The target is UPF0122 protein DCZ30_01115 from Clostridia, possibly just one domain of it: MEKNVQISMLCQIYGKLLTDKQFELIDDYYNNDLSLSEIAENNEITRQAVRDIIKKGEKKLFEYEKELKVMEKMLNQEKKLKNIIQDLENLKKNLSFNDNKKIDEIKIKLESLV

The starting design is a 72-residue minibinder: GLRRRIRSLEELLRLFKRYYNYSRAFADTIAENVGDPEGHAEYRFLIGLMEEAAKNIAKTERKLRAARRAAQ

The two are predicted to dock like this:
Amino acid sequence: MEKNVQISMLCQIYGKLLTDKQFELIDDYYNNDLSLSEIAENNEITRQAVRDIIKKGEKKLFEYEKELKVMEKMLNQEKKLKNIIQDLENLKKNLSFNDNKKIDEIKIKLESLV
Amino acid sequence: GLRRRIRSLEELLRLFKRYYNYSRAFADTIAENVGDPEGHAEYRFLIGLMEEAAKNIAKTERKLRAARRAAQ
Repeated sequence: MEKNVQISMLCQIYGKLLTDKQFELIDDYYNNDLSLSEIAENNEITRQAVRDIIKKGEKKLFEYEKELKVMEKMLNQEKKLKNIIQDLENLKKNLSFNDNKKIDEIKIKLESLV
Repeated sequence: GLRRRIRSLEELLRLFKRYYNYSRAFADTIAENVGDPEGHAEYRFLIGLMEEAAKNIAKTERKLRAARRAAQ
């Protein structure tokens, strides 16, 4: 997973636990595609100050994920569900038409959980 | 490159949608078990997360459409 995707998702999950300034600058940089220079100009601070605020917020996001593991749990649940759906598809090779129809109904229910 | 950006945006869109559904499931559980969900801070917090995820989904969809058009 690329860092920008990871930070964007962690900010979605934990952004309300950051300071308003940390959230604003991280959101501007990662989600609104502003450069550090544009953010610095808009906030009337130095480019280095923007970088320091963003890095401090990023560190908090990773610390929250290390403790709470919300993103990890969500990704693991998705992986497990996808594996079960694949196993059901593989079983269809050796089953009757009626059994395969039931498997497809189960797959639909499982897919609604992803 | 442009293909890498498309793949990153597709992954991000999937993750935001997954998080929206995850938050909604918790919010729905609270709403089913209390008489006044709007009076509960936990419910209002989850609704706020859903609204933020919805904004990010819309932003990501716009970026993805633009990137795909640029790749044609």

The site is mostly helical. The binder's first helix lays Leu12, Leu15, Phe16 and Tyr19 across a target patch made of Val5, Ser8, Met9, Gln12, Ile13 and Met74, with arginines reaching to acidic residues around it. The second helix makes largely polar contacts with target Gln12, Asn31, Asn32 and Asp33.

All the structures and binding effects here are computed, not measured. Each design is built on the best one so far, which I call the reference, and every edit is to the binder.

The first design has aspartate in place of Arg14 and tyrosine in place of Leu49, and the modeling suggests that it binds far more loosely than the start. Arg14 forms a salt bridge with target Glu78, while Leu49 rests against target Lys16 and makes a backbone hydrogen bond to Gln12. The variant cannot be placed reliably. Aspartate might repel Glu78, or tyrosine might crowd its neighbors.

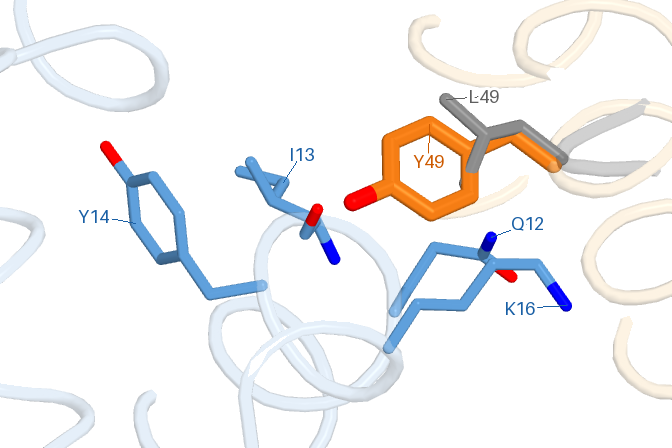
Tyrosine in place of Leu49, laid onto the earlier pose near target Gln12, Ile13, Tyr14 and Lys16, with the old side chain gray, the new one orange and target residues blue. Only one of the repeated predictions is pictured each time, with dashes for its possible hydrogen bonds; the description keeps to bonds found in a majority of the models.

When valine goes in place of Glu11 and serine in place of Phe16, predicted binding declines. Glu11 lies against target Val5, and Phe16 covers target Ser8, Met9 and Gln12. The new contacts are uncertain. Serine is probably too small to replace the ring's packing, though either edit could be responsible.

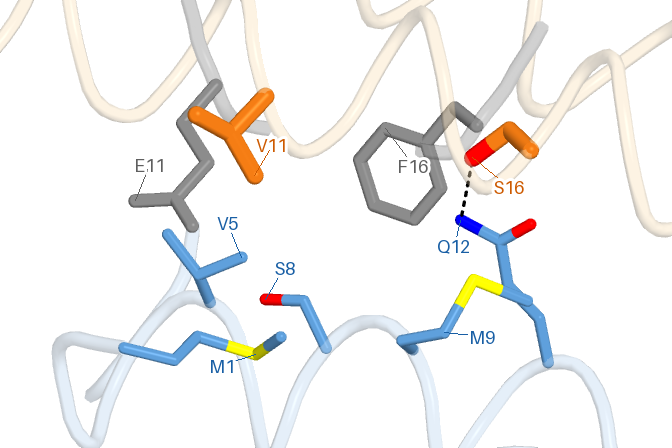
Serine in place of Phe16 and valine in place of Glu11, with target Met1, Val5, Ser8, Met9 and Gln12.

Given tyrosine in place of Phe16, the design is expected to fall short of the reference. The edit adds only a hydroxyl to the ring over target Ser8, Met9 and Gln12, and without a dependable model of the complex, the contacts cannot explain the loss.

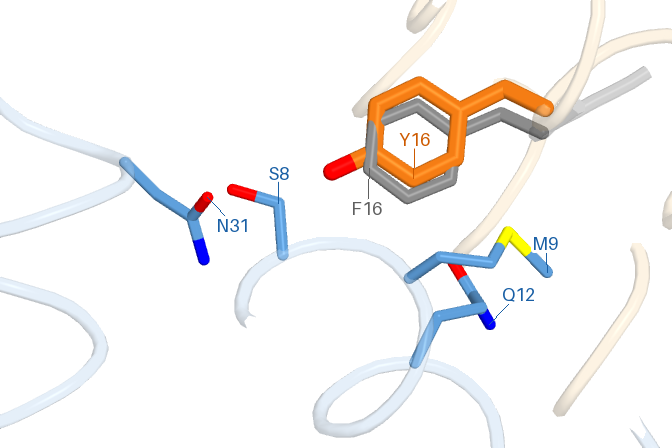
Tyrosine in place of Phe16, beside target Ser8, Met9, Gln12 and Asn31.

With tryptophan in place of Phe16 and isoleucine in place of Arg18, the computed bond with the target is much weaker. Arg18 packs against target Met74 and Val114 and hydrogen-bonds to Gln77 and the Leu113 backbone. Isoleucine cannot make those hydrogen bonds, and tryptophan may be too bulky beside target Met9, but no clear binding geometry emerges to support either idea.

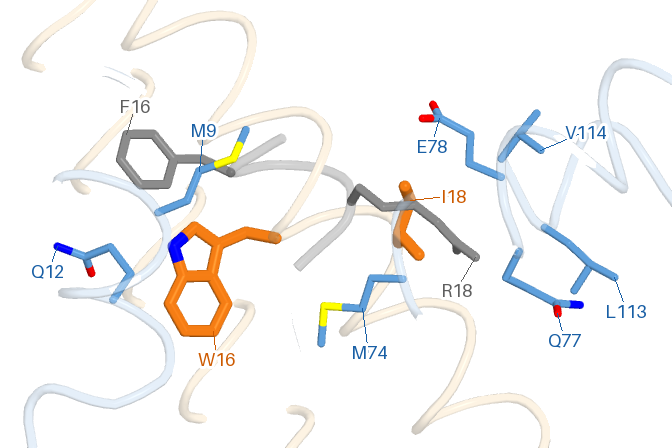
Isoleucine in place of Arg18 and tryptophan in place of Phe16, among target residues including Met9, Gln12, Met74 and Gln77.

The predicted affinity with threonine in place of Glu52 comes out ahead, and this design becomes the reference. Glutamate only grazes target Gln12 and Phe23, and threonine only grazes Gln12, so the contacts do not explain the gain. Possibly it helps to remove a charge that has no partner across the interface.

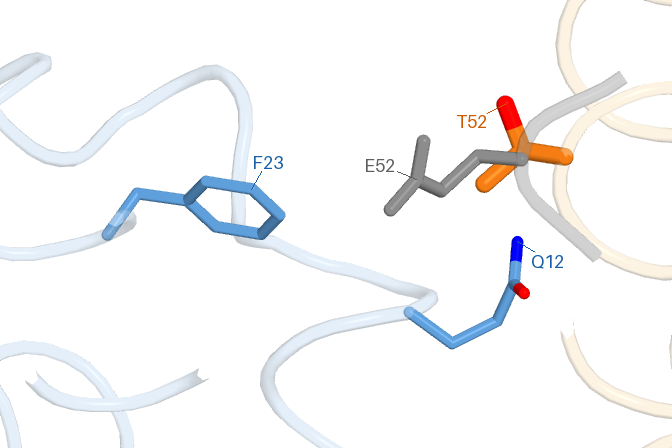
Threonine in place of Glu52, near target Gln12 and Phe23.

The modeling suggests that glycine in place of Lys63 loosens binding greatly. Lys63 hydrogen-bonds to the backbone of target Asn31 and forms a salt bridge with Asp33. The variant's placement is unresolved, but glycine has no side chain for either job and may also destabilize the helix.

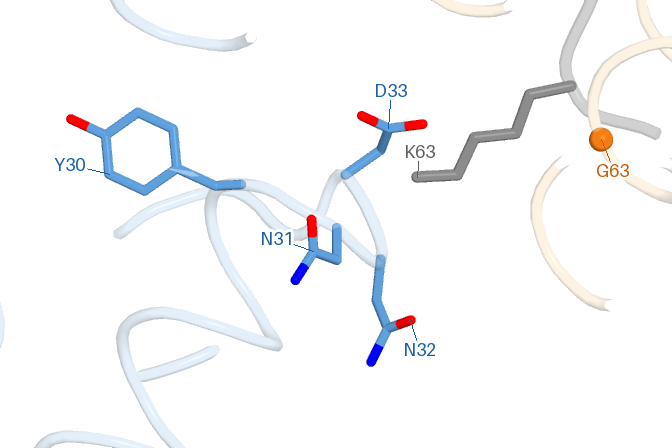
Glycine in place of Lys63, facing target Tyr30, Asn31, Asn32 and Asp33.

When valine is introduced in place of Leu12 and methionine in place of Arg14, computed binding drops steeply. Leu12 sits on target Val5 and Ser8, which the shorter valine may struggle to reach, and methionine has no charge to pair with target Glu78. Both explanations are inferences, since the complex is poorly defined.

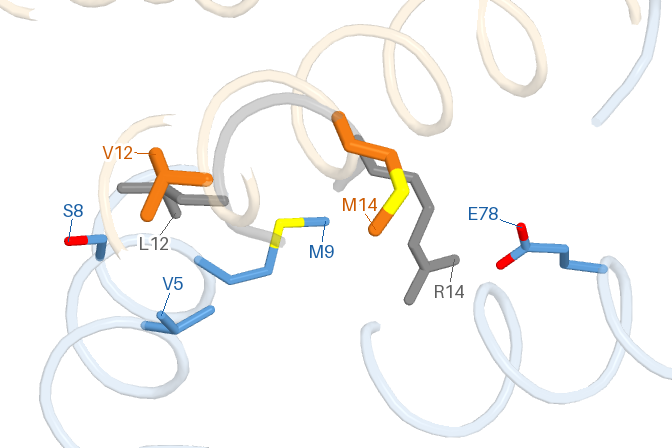
Valine in place of Leu12 and methionine in place of Arg14, with target Val5, Ser8, Met9 and Glu78.

Given phenylalanine in place of Asn21, the design is expected to bind less well than the reference. Asparagine just brushes target Ser112 and Val114, whereas the ring packs against Leu113. Added packing does not account for a loss, but a small polar residue may be a better neighbor for the end of the target chain.

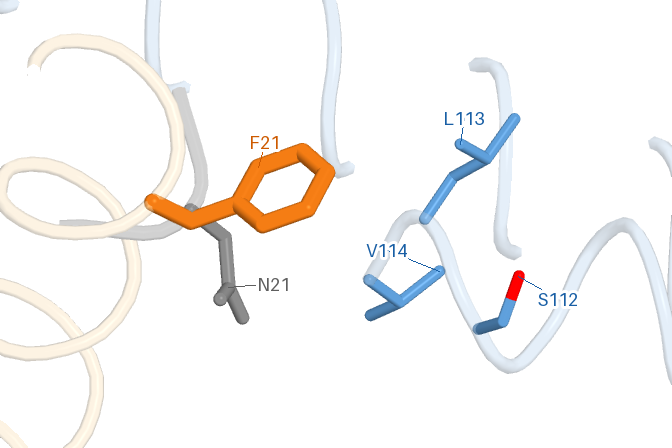
Phenylalanine in place of Asn21, next to target Ser112, Leu113 and Val114.

In the design with asparagine in place of Arg5 and isoleucine in place of Thr52, predicted binding is far weaker. Arg5 pairs with target Asp33, a salt bridge that neutral asparagine cannot form. Thr52 lightly touches target Gln12, a polar neighbor that may suit isoleucine poorly. The new arrangement is uncertain, and the two effects cannot be separated.

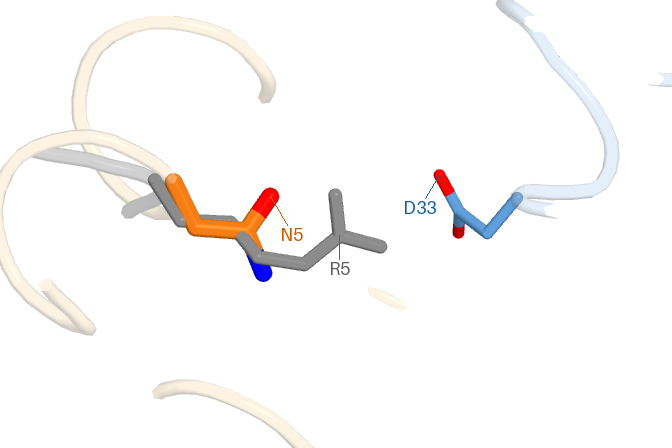
Asparagine in place of Arg5, laid onto the earlier pose beside target Asp33.

Computed affinity with aspartate in place of Glu11 and methionine in place of Arg14 comes out far behind. There is no trustworthy pose, but aspartate shortens the side chain resting on target Val5, and methionine gives up the salt bridge to target Glu78. Arg14 has now been replaced in three designs that fared very poorly, which suggests its charge matters, although each carried a second edit.

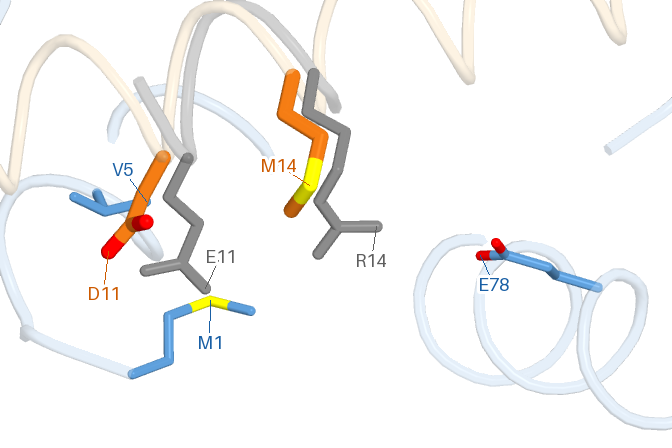
Methionine in place of Arg14 and aspartate in place of Glu11, with target Met1, Val5 and Glu78.

The modeling suggests that valine in place of Lys63 makes binding much looser. As with glycine, the binder finds no convincing position. Neither residue favors a helix, but the simplest reading is that both lack the long, positive side chain that reaches target Asn31 and Asp33.

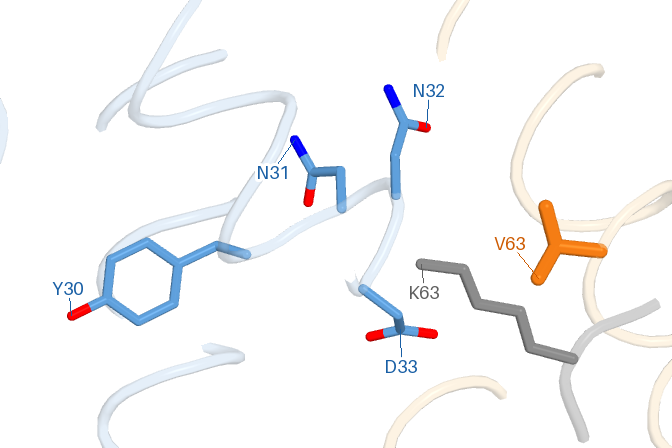
Valine in place of Lys63, facing target Tyr30, Asn31, Asn32 and Asp33.

When glutamine goes in place of Leu49, predicted binding improves greatly. In the current reference, Leu49 hardly reaches target Gln12. Gln49 hydrogen-bonds to it through both backbone and side chain, and binder Thr52 now packs against it too. An amide can both donate and accept hydrogen bonds, which probably suits this polar spot better than leucine does. The design with Gln49 and Thr52 becomes the reference.

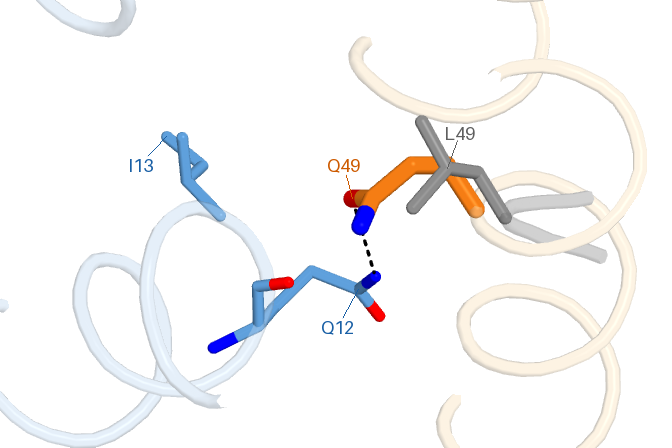
Glutamine in place of Leu49, beside target Gln12 and Ile13.

Given tyrosine in place of Phe16 on this new background, the design is expected to roughly equal the reference, which stays. Either ring packs against target Met9 and Gln12, though the variant loses the salt bridge between binder Lys63 and target Asp33. The same edit was unfavorable in the starting design, so its cost seems to depend on the rest of the interface.

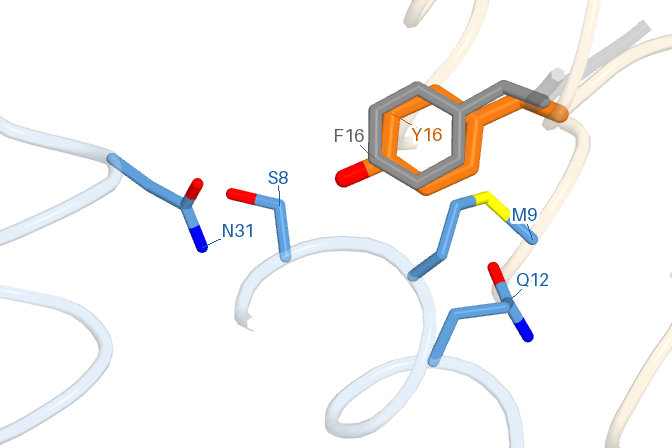
Tyrosine in place of Phe16, with target Ser8, Met9, Gln12 and Asn31.

With isoleucine in place of Arg18 and serine in place of Thr52, the modeled bond is about as strong as in the reference. Ile18 keeps the packing against target Met74 and Glu78 but loses Val114 and the hydrogen bonds to Gln77 and Leu113. Ser52 trades packing against target Gln12 for a hydrogen bond. Elsewhere, binder Arg24 gains a hydrogen bond to the target Ser112 backbone, while Gln49 loses its backbone bond to target Gln12. These changes may cancel, and neither edit is kept.

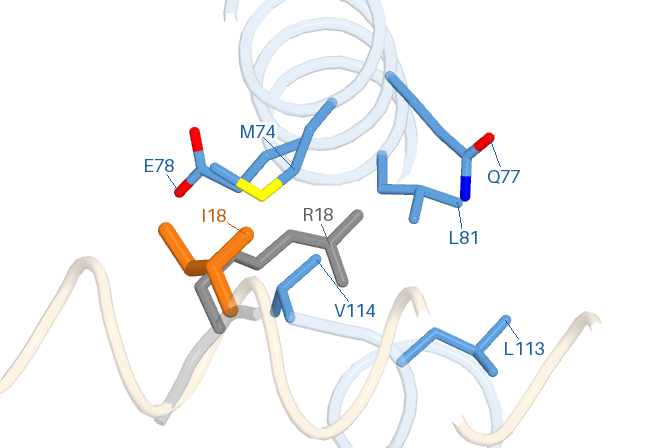
Isoleucine in place of Arg18, among target Met74, Gln77, Glu78, Leu81, Leu113 and Val114.

Predicted affinity with glutamine in place of Arg4 comes out about even, leaving the reference unchanged. Arg4 packs against target Glu2 and forms a salt bridge with it, while glutamine scarcely touches it. This pairing near the start of the target chain apparently contributes little.

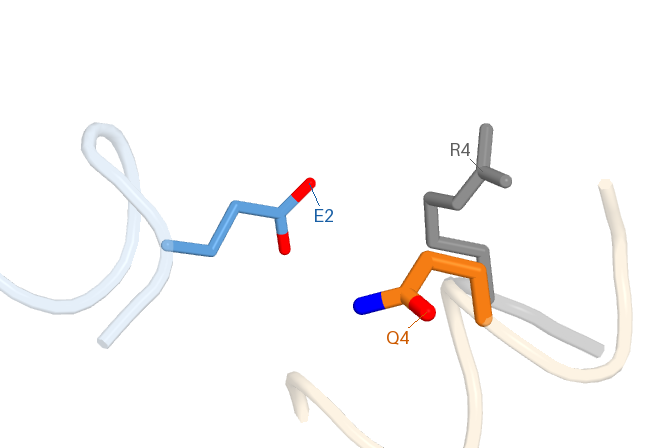
Glutamine in place of Arg4, near target Glu2.

The modeled complex suggests that leucine in place of Arg18, together with arginine in place of Lys59, tightens binding. Leu18 gives up the hydrogen bonds to target Gln77 and Leu113 but still packs against Met74, Glu78 and Val114, and binder Arg24 gains a hydrogen bond to the target Ser112 backbone. Arg59 keeps lysine's hydrogen bond to target Asn32, and its longer, broader side chain adds a salt bridge to Asp27 and packing against Asn31. Either edit could supply the gain, and both carry into the new reference.

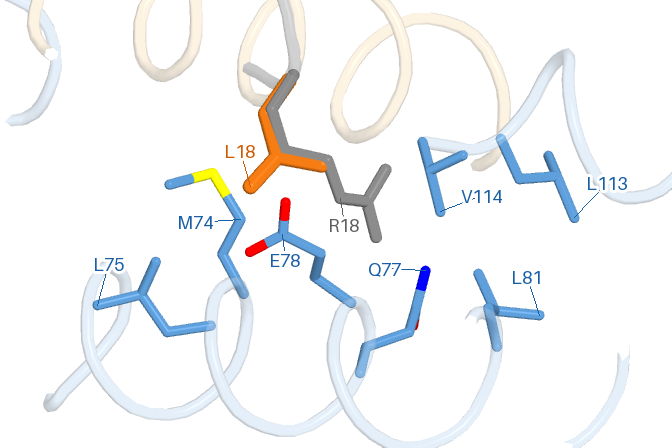
Leucine in place of Arg18, among target residues including Met74, Gln77, Glu78 and Val114.

Given threonine in place of Leu15, the design is expected to fall short of the reference. Leucine spans target Met1 and Met9, whereas threonine reaches only Met9. A shorter, more polar side chain probably covers these methionines less well.

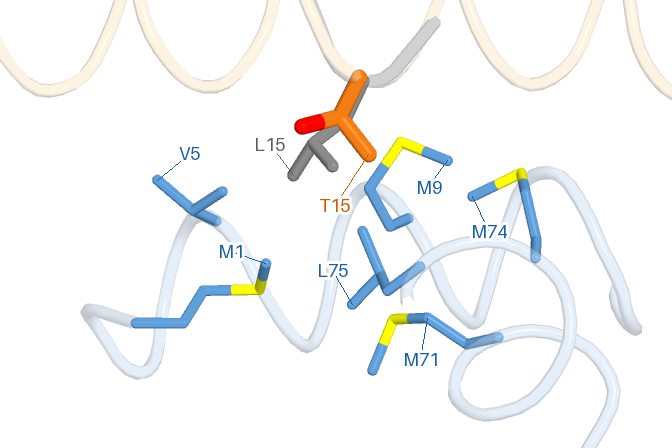
Threonine in place of Leu15, with target Met1, Val5, Met9, Met71, Met74 and Leu75.

With tyrosine in place of Phe16 in the current reference, computed binding is about as strong as before. The ring keeps its packing against target Met9 and Gln12 and loses Ser8. The hydroxyl offers no evident benefit, and phenylalanine stays.

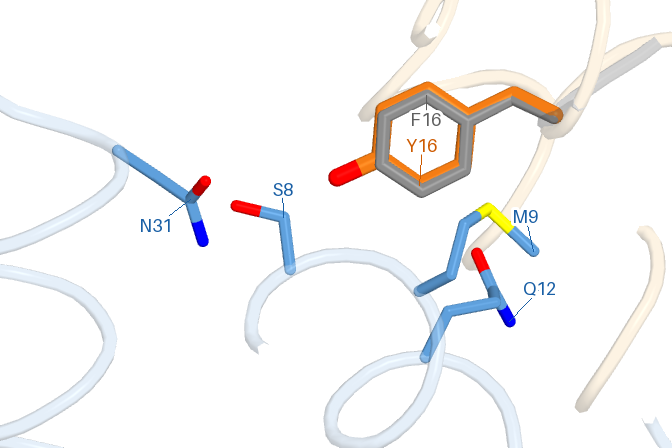
Tyrosine in place of Phe16, near target Ser8, Met9, Gln12 and Asn31.

The best design overall has leucine in place of Arg18, glutamine in place of Leu49, threonine in place of Glu52 and arginine in place of Lys59. Its interface is modeled with confidence, and it is predicted to bind far better than the start.

Its sequence is: GLRRRIRSLEELLRLFKLYYNYSRAFADTIAENVGDPEGHAEYRFLIGQMETAAKNIARTERKLRAARRAAQ

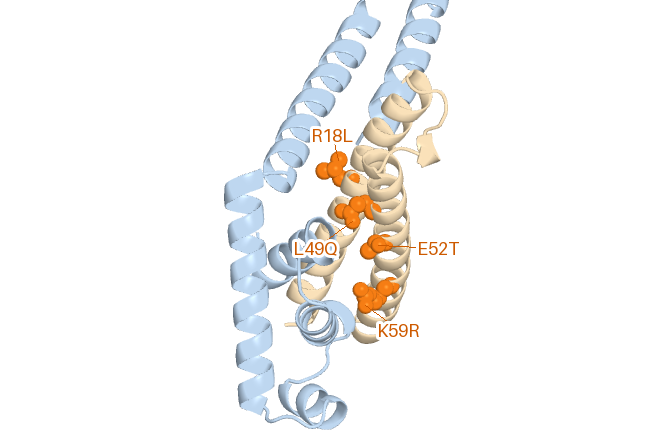
The whole final complex, with the target pale blue, the binder pale orange and the side chains that differ from the start as orange spheres.

For this target, the predictions favor a hydrophobic face on the binder's first helix. That means leucine at 15 against target Met1 and Met9, and phenylalanine at 16 over target Met9 and Gln12, with tyrosine tolerated only in the later backgrounds. Leucine at 18 fits against target Met74 and Val114, though its gain came together with Arg59. Leu12 and Tyr19 complete the face, but the former was never edited alone and the latter never edited at all.

On the second helix, they favor neutral polar side chains around target Gln12, especially glutamine at 49, along with threonine at 52. Long, positive side chains at 59 and 63 suit the target stretch from Asp27 to Asp33. The arginines at 5 and 14 also look worth keeping, on the evidence of paired edits, while Arg4 appears replaceable. The clearest things to avoid, by these predictions, are glycine or valine at 63, a small polar residue such as threonine at 15, and phenylalanine at 21.